# Mutating an antibody against a RelE-family toxin

The target is a RelE-family toxin from a Capnocytophaga toxin-antitoxin system. The site is a largely helical surface that mixes hydrophobic and acidic side chains.

Target sequence: MKTKWTINAKLALFNTLDYWTERNDSETYSNKIIVETEKALKEIQENPYQKKYYSEKINLYLKIFFKGKFALYYRIIEEETTIWIIDFRSTKQKPLF

Starting antibody Fv: VH: EVQLVESGGGLVQPGGSLRLSCAASEFTESYPVMSWVRQAPGKGLEWVSVIYGIILKFYADSVKGRFTISRDSSKNTLYLQMNSLRAEDTAVYYCARTKNKATLAYWGQGTLVTVSS VL: DIQMTQPPSPLFASVGDRVTITCRASQSIGYSLAWYQQKPGKAPKLLIYKRSNLQSGVPSRFSGSGSETEFTLTISSLQPDDFATYYCQQSLTVPTTFGQGTKVEIK

Computed backbone of the complex, before any changes:
């Protein structure tokens, strides 16, 4: 399955990277977030139908990663053989479910 | 200081394709934020695209759907695949490394792309 | 998109002059502004980032000021090496945008 990102999810990740780069006056932590996000995407692609973090009501999967600090929310569209990344959040934010 | 070298420019007919490369001499980080910026002859600077890591990519509206930014993390090489080229794409193309808040701290020497019949 | 406006080119000056170049943003960008110098046939060179921070290796005669929508690059005493085109850039958003450039020419 290939992955695609909604515009909202792209902007959410971008804003997170910009926040930490500005706060730290350094790209170091933002680059770690990128690396961990890419690892999480690979794990989602290897096992997209995991049951631990799934909401039937809104048909949304959740992947928590980077030592519990961040979350990817995704939806599987089987007709397109595509995993859609719907949102990216810090776990300090209110979860979607 | 980081040295950036662009290559792959040349003369191409409208509707053609080119792939630009940008090689870095060294980086201390795995995924520096990288951009392509172009400058048409006698004109100002126009941002084209930026890549964060491998996955997060943004494009200027003028190139969206025709150009693809990518990188090879194992070689510290940045690419710009340019398809469906038009006369207005004629420019010197620079790769650049981003500093704080999209500031372009290190620039390559540029490679010329000419789109002409 | 945030539009960046620079005054008409060229700006004529003599060696030793105090030169100011202005840049206006179409909306507030706080202090997320950079200045670049470009000479013919060369790549742009970063001079100033985050409005007023001098990039390493840039002479101290260059300085930046302003905020929100109005910004100024100042060359305290123009040197022969300073005849070039100067671009401002808003670095707040994607797409990042540049001014059209202000060429400083010998008077």
């Amino acid at each position: 399955m290939k992955t695609k990102w909604t515009i909202n999810a792209k902007l959410a990740l971008f804003n997170t990277l910009d926040y930490w780069t500005e706060r730290n006056d350094s790209e170091t932590y933002s680059n770690k977030i990128i690396v961990e996000t890419e690892k999480a995407l690979k794990e989602i692609q290897e096992n997209p139908y995991q049951k631990k973090y799934y909401s039937e009501k809104i048909n949304l999967y959740l992947k928590i990663f980077f030592k519990g600090k961040f979350a990817l929310y995704y939806r599987i569209i089987e007709e397109e053989t595509t995993i859609w990344i719907i949102d990216f959040r810090s776990t300090k934010q209110k979860p979607l479910f | 200081e980081v040295q950036l070298v662009e290559s792959g420019g040349g003369l191409v007919q409208p509707g053609g394709s080119l792939r630009l490369s940008c090689a870095a001499s060294e980086f201390t980080e795995s995924y520096p934020v990288m951009s392509w910026v172009r400058q048409a002859p006698g004109k100002g600077l126009e941002w084209v695209s930026v890549i964060y890591g491998i996955i997060l990519k943004f494009y200027a509206d003028s190139v969206k759907g025709r150009f693809t930014i990518s990188r090879d993390s194992s070689k510290n090489t940045l690419y710009l695949q340019m398809n469906s080229l038009r006369a207005e794409d004629t420019a010197v193309y620079y790769c650049a490394r981003t500093k704080n808040k999209a500031t372009l701290a290190y620039w390559g020497q540029g490679t010329l792309v000419t789109v002409s019949s | 998109d945030i539009q960046m406006t620079q005054p008409p080119s060229p700006l004529f000056a003599s060696v030793g002059d105090r030169v100011t170049i202005t840049c206006r943003a179409s909306q507030s960008i706080g202090y997320s502004l950079a200045w670049y110098q470009q000479k013919p046939g060369k790549a742009p060179k970063l001079l100033i980032y985050k409005r007023s921070n001098l990039q390493s290796g840039v002479p101290s005669r260059f300085s930046g000021s302003g905020s929100e929508t109005e910004f100024t690059l100042t060359i305290s005493s123009l040197q022969p090496d300073d005849f070039a085109t100067y671009y401002c850039q808003q670095s707040l958003t994607v797409p990042t945008t540049f001014g059209q450039g202000t060429k400083v020419e010998i008077k």

Numbering is sequential along each chain, and antibody residues are marked heavy or light. At the start, heavy CDR-H2 lies against target Trp5, Phe14, Glu38 and their neighbours, while basic antibody residues pair with target Asp18, Glu22 and Glu27.

All structures and outcomes here come from computation, not from experiment. Each variant is compared with the parent, the best design so far, and its mutations are kept only if it scores above that parent.

## Heavy Lys57→Glu

What does reversing this CDR-H2 charge do?

Result: The variant scores level with the parent. Both side chains only graze target Lys10, so the potential charge pairing apparently counts for little.

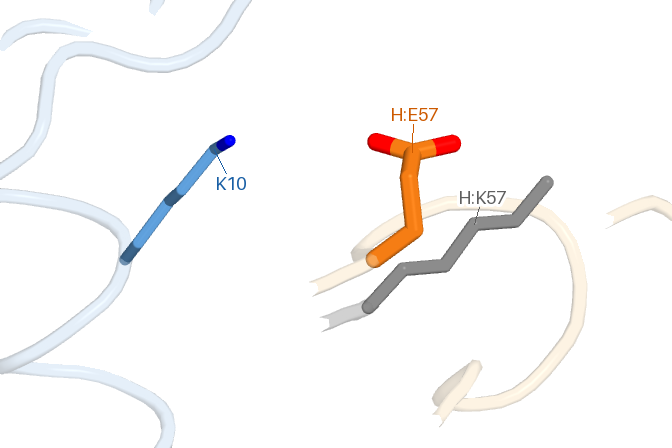
Heavy Lys57→Glu beside target Lys10, with the old side chain gray, the new one orange and target residues blue. The close-ups each come from a single predicted structure, whose polar contacts are dashed; a bond that most other predictions lack is treated as absent in the text.

## Heavy Tyr31→His

How does a smaller ring fare in CDR-H1?

Result: The prediction is essentially unchanged. Tyrosine just brushes target Asn31 and Glu38, and histidine has no steady contact, suggesting there is little to lose.

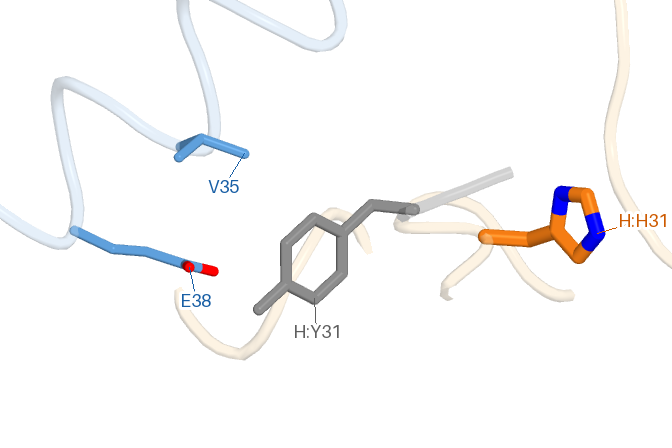
Heavy Tyr31→His with target Val35 and Glu38.

## Heavy Ile55→Val

Does shortening this CDR-H2 side chain matter?

Result: The variant roughly ties with the parent. Isoleucine rests against target Trp5, Thr37, Glu38 and Leu41, whereas valine keeps only Glu38. The contacts do not explain why this is tolerated.

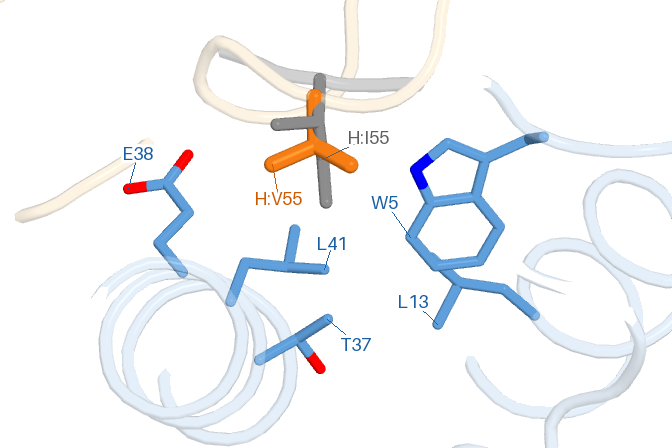
Heavy Ile55→Val with target Trp5, Leu13, Thr37, Glu38 and Leu41.

## Heavy Gly53→Trp

What happens when a CDR-H2 glycine becomes a bulky aromatic?

Result: Neither gain nor loss is predicted. Glycine skims target Ile34 and Glu38. Tryptophan packs against both, reaches Trp5, Leu13, Thr37 and Leu41, and hydrogen-bonds to Glu38. However, heavy Ile54 loses its backbone hydrogen bond and heavy Ile55 some packing, which may cancel the benefit.

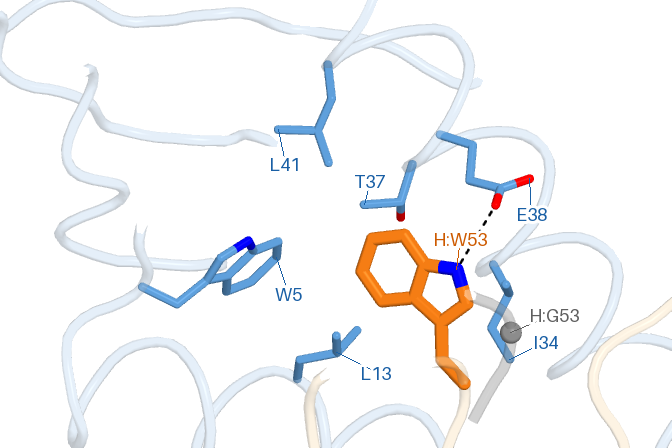
Heavy Gly53→Trp with target Trp5, Leu13, Ile34, Thr37, Glu38 and Leu41.

## Heavy Gly53→Thr

How does a small, branched residue do at the same position?

Result: It scores below the parent. Threonine adds packing against target Ile34, but heavy Ile55 loses target Glu38 and Leu41. Unlike tryptophan, threonine may disturb its neighbour without replacing those contacts.

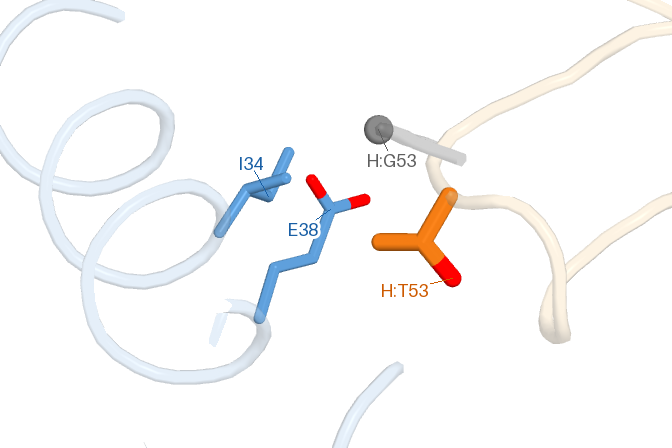
Heavy Gly53→Thr with target Ile34 and Glu38.

## Heavy Leu56→Ile

What comes of moving a side-chain branch in CDR-H2?

Result: The predicted gain is large, and this variant becomes the parent. Leucine lies against target Lys10, Leu13 and Phe14. In a shifted pose, isoleucine instead meets target Trp5, Thr37, Glu38 and Leu41, and the backbones of heavy Ile55 and Ile56 both hydrogen-bond to that glutamate. Branching nearer the backbone may favor a loop shape that cups the acidic group.

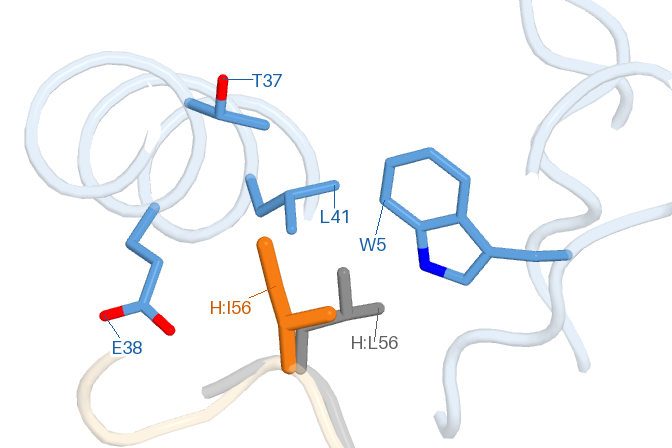
Heavy Leu56→Ile with target Trp5, Thr37, Glu38 and Leu41, the old antibody overlaid on the new pose.

## Heavy Ile55→Val beside heavy Ile56

How does valine fare with its new neighbour?

Result: This time there is a predicted loss. Valine keeps the packing and backbone hydrogen bond with target Glu38 but no longer reaches Leu41. That hydrophobic contact may matter more in this pose.

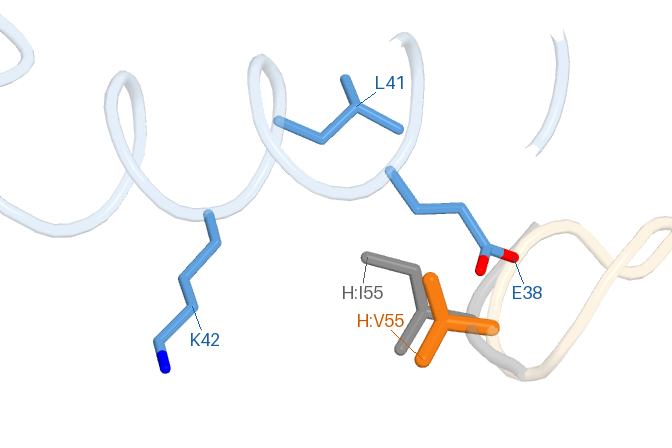
Heavy Ile55→Val with target Glu38, Leu41 and Lys42.

## Heavy Tyr52→Trp

What does a larger ring do at this CDR-H2 position?

Result: The variant scores below the parent. Tryptophan retains tyrosine's contacts with target Phe14, Leu17 and Ile34, adding Asp18, Ser30 and a hydrogen bond to Asn31. But the pose shifts, breaking hydrogen bonds from heavy Ser30 to target Asn31 and from the heavy Ile55 backbone to target Glu38. The rearrangement seems to outweigh the extra packing.

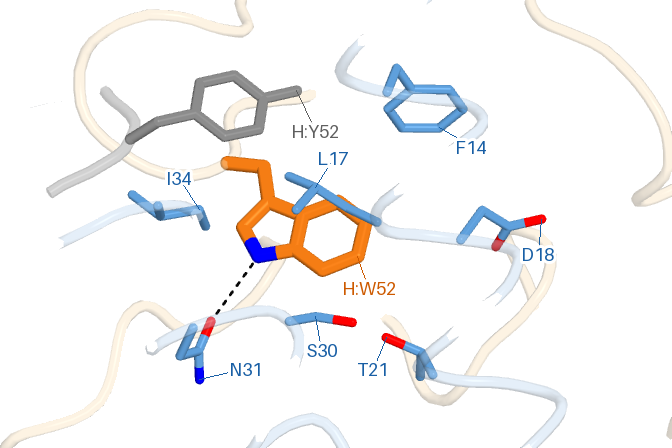
Heavy Tyr52→Trp with target Phe14, Leu17, Asp18, Ser30, Asn31 and Ile34.

## Heavy Arg97→Ser

What if this CDR-H3 residue becomes small and neutral?

Result: A large loss is predicted. Arginine's salt bridge with target Glu27 disappears, and serine makes no lasting contact. Heavy Ile56 also loses its hold on target Glu38, so the damage may extend beyond the charge pair.

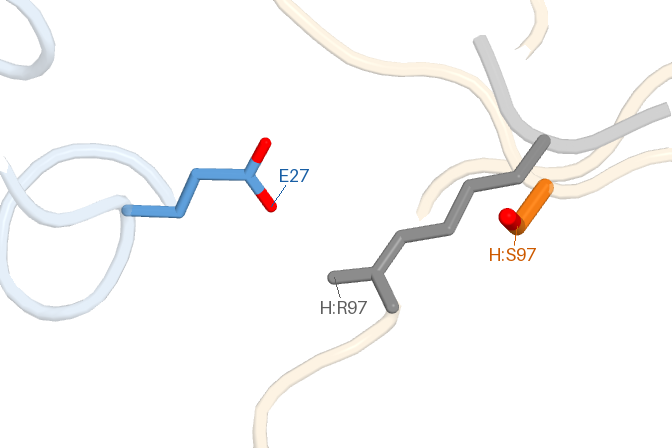
Heavy Arg97→Ser with target Glu27.

## Heavy Gly53→Asn

How does an amide do in place of this glycine?

Result: It scores far below the parent. Glycine sits near target Ile34 and Glu38, but the asparagine variant cannot be placed reliably on the target, so contacts offer no explanation.

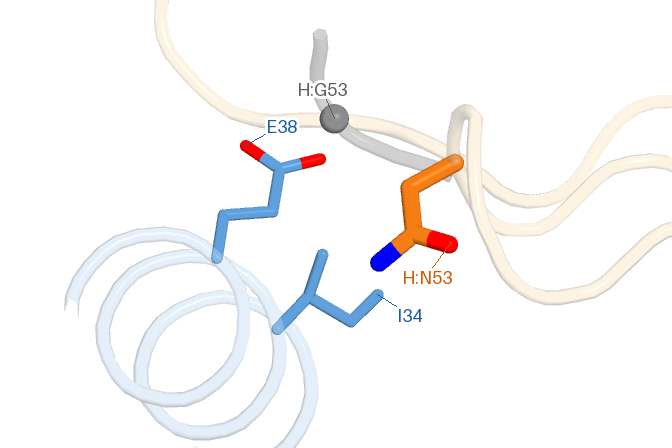
Heavy Gly53→Asn with target Ile34 and Glu38.

## Heavy Ile54→Asn, Ile55→Val and Asn100→Leu; light Ser32→Arg

What follows from changing CDR-H2, CDR-H3 and CDR-L1 together?

Result: The combination scores above the parent, and all four mutations carry forward. The pose shifts. Heavy Asn54 adds a side-chain hydrogen bond to the existing backbone bond with target Glu38. Heavy Val55 trades that position's backbone bond from target Glu38 to Trp5 and packs against both, plus Thr37 and Leu41.

Heavy Leu100 settles against target Thr21, Ser26 and Glu27, where asparagine made only glancing contacts. Light Arg32 forms a salt bridge with target Asp18, whereas serine had no steady partner. An added hydrogen-bond donor and positive charge plausibly suit this acidic surface, but no single mutation can be credited.

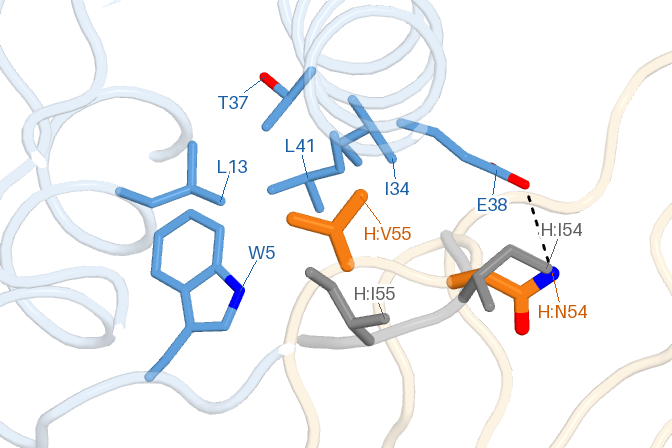
Heavy Ile54→Asn and Ile55→Val with target Trp5, Thr37, Glu38 and Leu41, the old antibody overlaid on the new pose.

## Heavy Pro32→Leu

What does replacing this CDR-H1 proline do?

Result: It brings a predicted gain, giving a new parent. Leucine keeps proline's contacts with target Asn31 and Ile34 and extends to Val35. Covering more of the helix's hydrophobic surface probably helps, although heavy Asn54 loses its backbone bond to target Glu38.

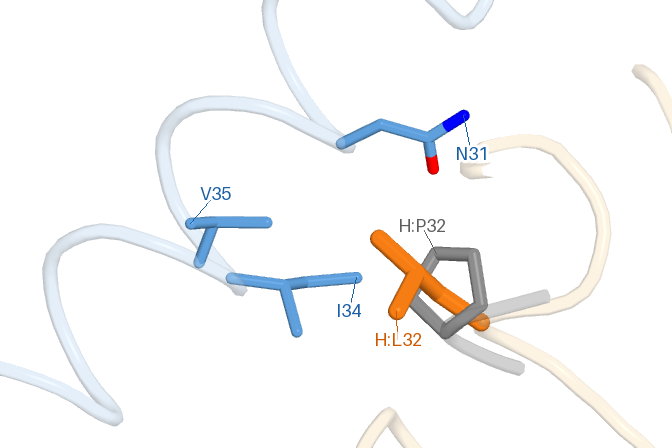
Heavy Pro32→Leu with target Asn31, Ile34 and Val35.

## Heavy Lys101→Leu

How does a hydrophobic residue compare with this CDR-H3 lysine?

Result: The two score about alike. Lysine forms a salt bridge with target Glu22, while leucine leans on Leu17, Asp18 and Thr21. Packing appears to compensate for the lost charge pair.

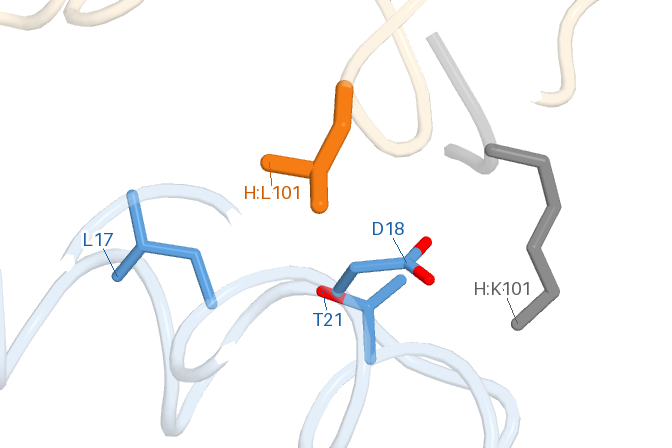
Heavy Lys101→Leu with target Leu17, Asp18 and Thr21, the old antibody overlaid on the new pose.

## Heavy Arg97→Asn

What happens when asparagine replaces this arginine?

Result: The prediction holds steady. The salt bridge to target Glu27 vanishes with no replacement, as it did with serine. Both the parent and the substitute now differ, so the contrast is unresolved, but the bridge looks dispensable here.

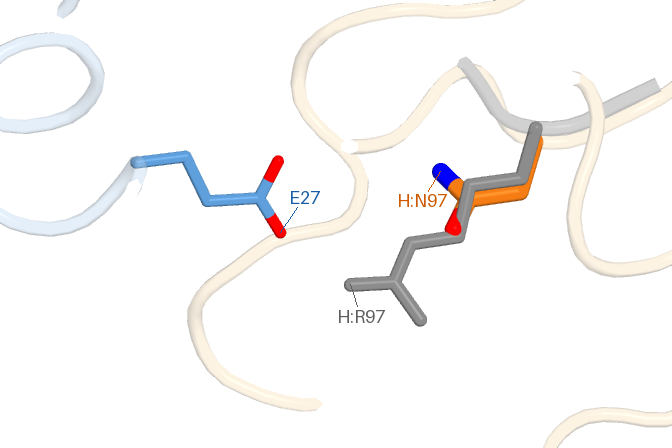
Heavy Arg97→Asn with target Glu27.

## Heavy Phe58→Leu

What does exchanging this CDR-H2 ring for an aliphatic side chain do?

Result: The variant scores below the parent. Phenylalanine spans target Lys10, Leu11 and Phe14, while leucine retains only Lys10. The broad ring probably covers this patch better, including its aromatic residue.

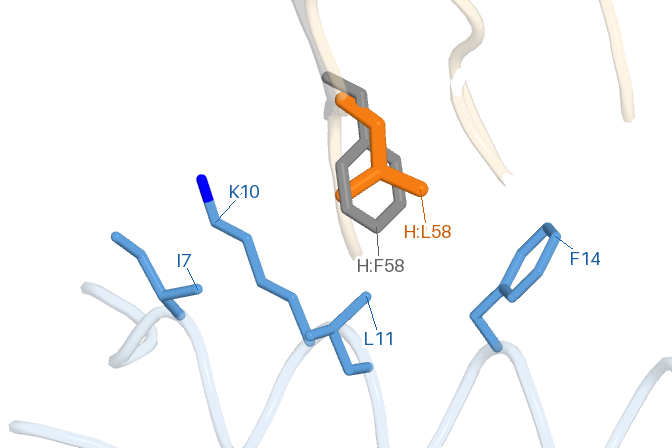
Heavy Phe58→Leu with target Ile7, Lys10, Leu11 and Phe14.

## Heavy Ser30→Arg, Phe58→Pro and Leu100→Glu; light Tyr31→Asn

How do these mutations across four loops fare together?

Result: They produce a large predicted loss. Heavy Pro58 keeps target Phe14 but gives up Lys10 and Leu11. Heavy Glu100 loosens the packing against target Thr21 and brings negative charge near Glu27. Light Asn31 lacks tyrosine's hydrogen bond to target Glu22, while heavy position 30 has no steady contact either way. Several of these changes could contribute.

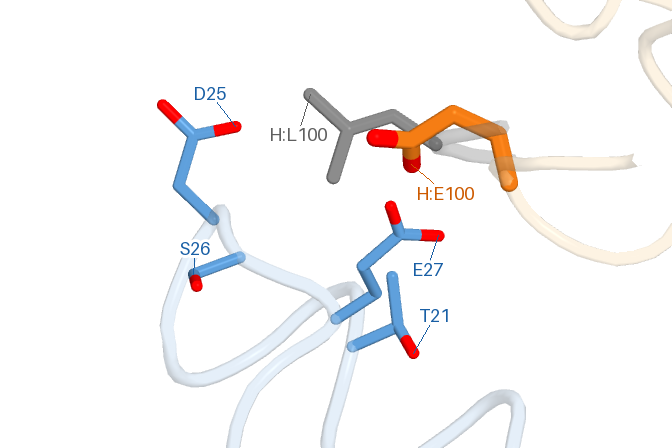
Heavy Leu100→Glu with target Thr21, Asp25, Ser26 and Glu27.

## Heavy Val33→Tyr, Ile56→Leu and Phe58→Leu; light Leu92→His

What is the combined effect of these CDR-H1, CDR-H2 and CDR-L3 mutations?

Result: The variant scores far below the parent. Heavy Leu56 exchanges target Trp5 and Leu13 for Phe14, and heavy Leu58 only grazes target Lys10. Heavy Tyr33 reaches target Glu27, while light His92 loses a faint contact with target Phe14. Leucine was the weaker option at heavy 56 and 58 in earlier single comparisons, so both are suspects, though neither is isolated here.

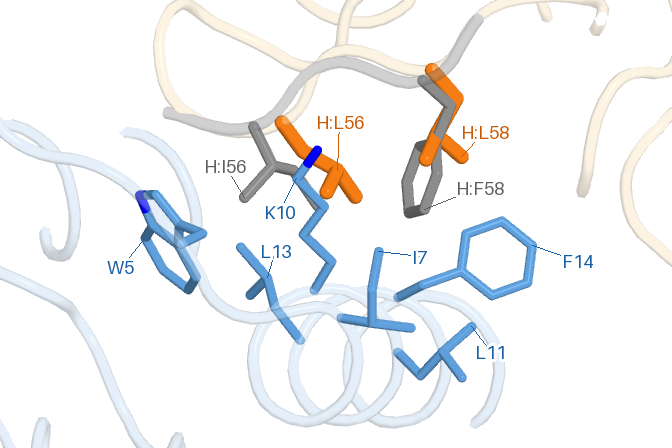
Heavy Ile56→Leu and Phe58→Leu with target Trp5, Ile7, Lys10, Leu11, Leu13 and Phe14.

## The final design

The best design scores far above the start and has a confidently predicted interface. It carries heavy Pro32→Leu, Ile54→Asn, Ile55→Val, Leu56→Ile and Asn100→Leu, plus light Ser32→Arg.

Final sequence: VH: EVQLVESGGGLVQPGGSLRLSCAASEFTESYLVMSWVRQAPGKGLEWVSVIYGNVIKFYADSVKGRFTISRDSSKNTLYLQMNSLRAEDTAVYYCARTKLKATLAYWGQGTLVTVSS VL: DIQMTQPPSPLFASVGDRVTITCRASQSIGYRLAWYQQKPGKAPKLLIYKRSNLQSGVPSRFSGSGSETEFTLTISSLQPDDFATYYCQQSLTVPTTFGQGTKVEIK

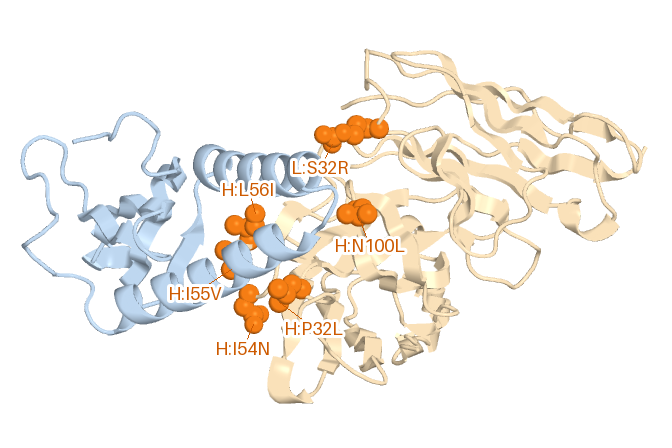
The final complex, with the target pale blue, the antibody pale orange and side chains that differ from the start as orange spheres.

## What this target wants

The predictions favor an interface centred on CDR-H2, where shape matters as well as hydrophobicity. They prefer isoleucine at heavy 56 against target Trp5 and Leu13, with phenylalanine at heavy 58 and tyrosine at heavy 52 around target Phe14. In CDR-H1, they favor heavy Leu32 across target Ile34 and Val35.

Heavy Asn54 and Val55 around target Glu38, heavy Leu100 on target Thr21, and light Arg32 facing target Asp18 and Glu22 are supported as a group. Positive charge complements the acidic surface, although heavy Arg97 and Lys101 each tolerate a neutral replacement in the final design.

The predictions disfavor leucine at heavy 56 or 58 and, in the earlier parents tested, tryptophan at heavy 52, threonine or asparagine at heavy 53, and serine at heavy 97. Extra contacts at one position are no guarantee of a predicted gain when neighbouring residues lose theirs.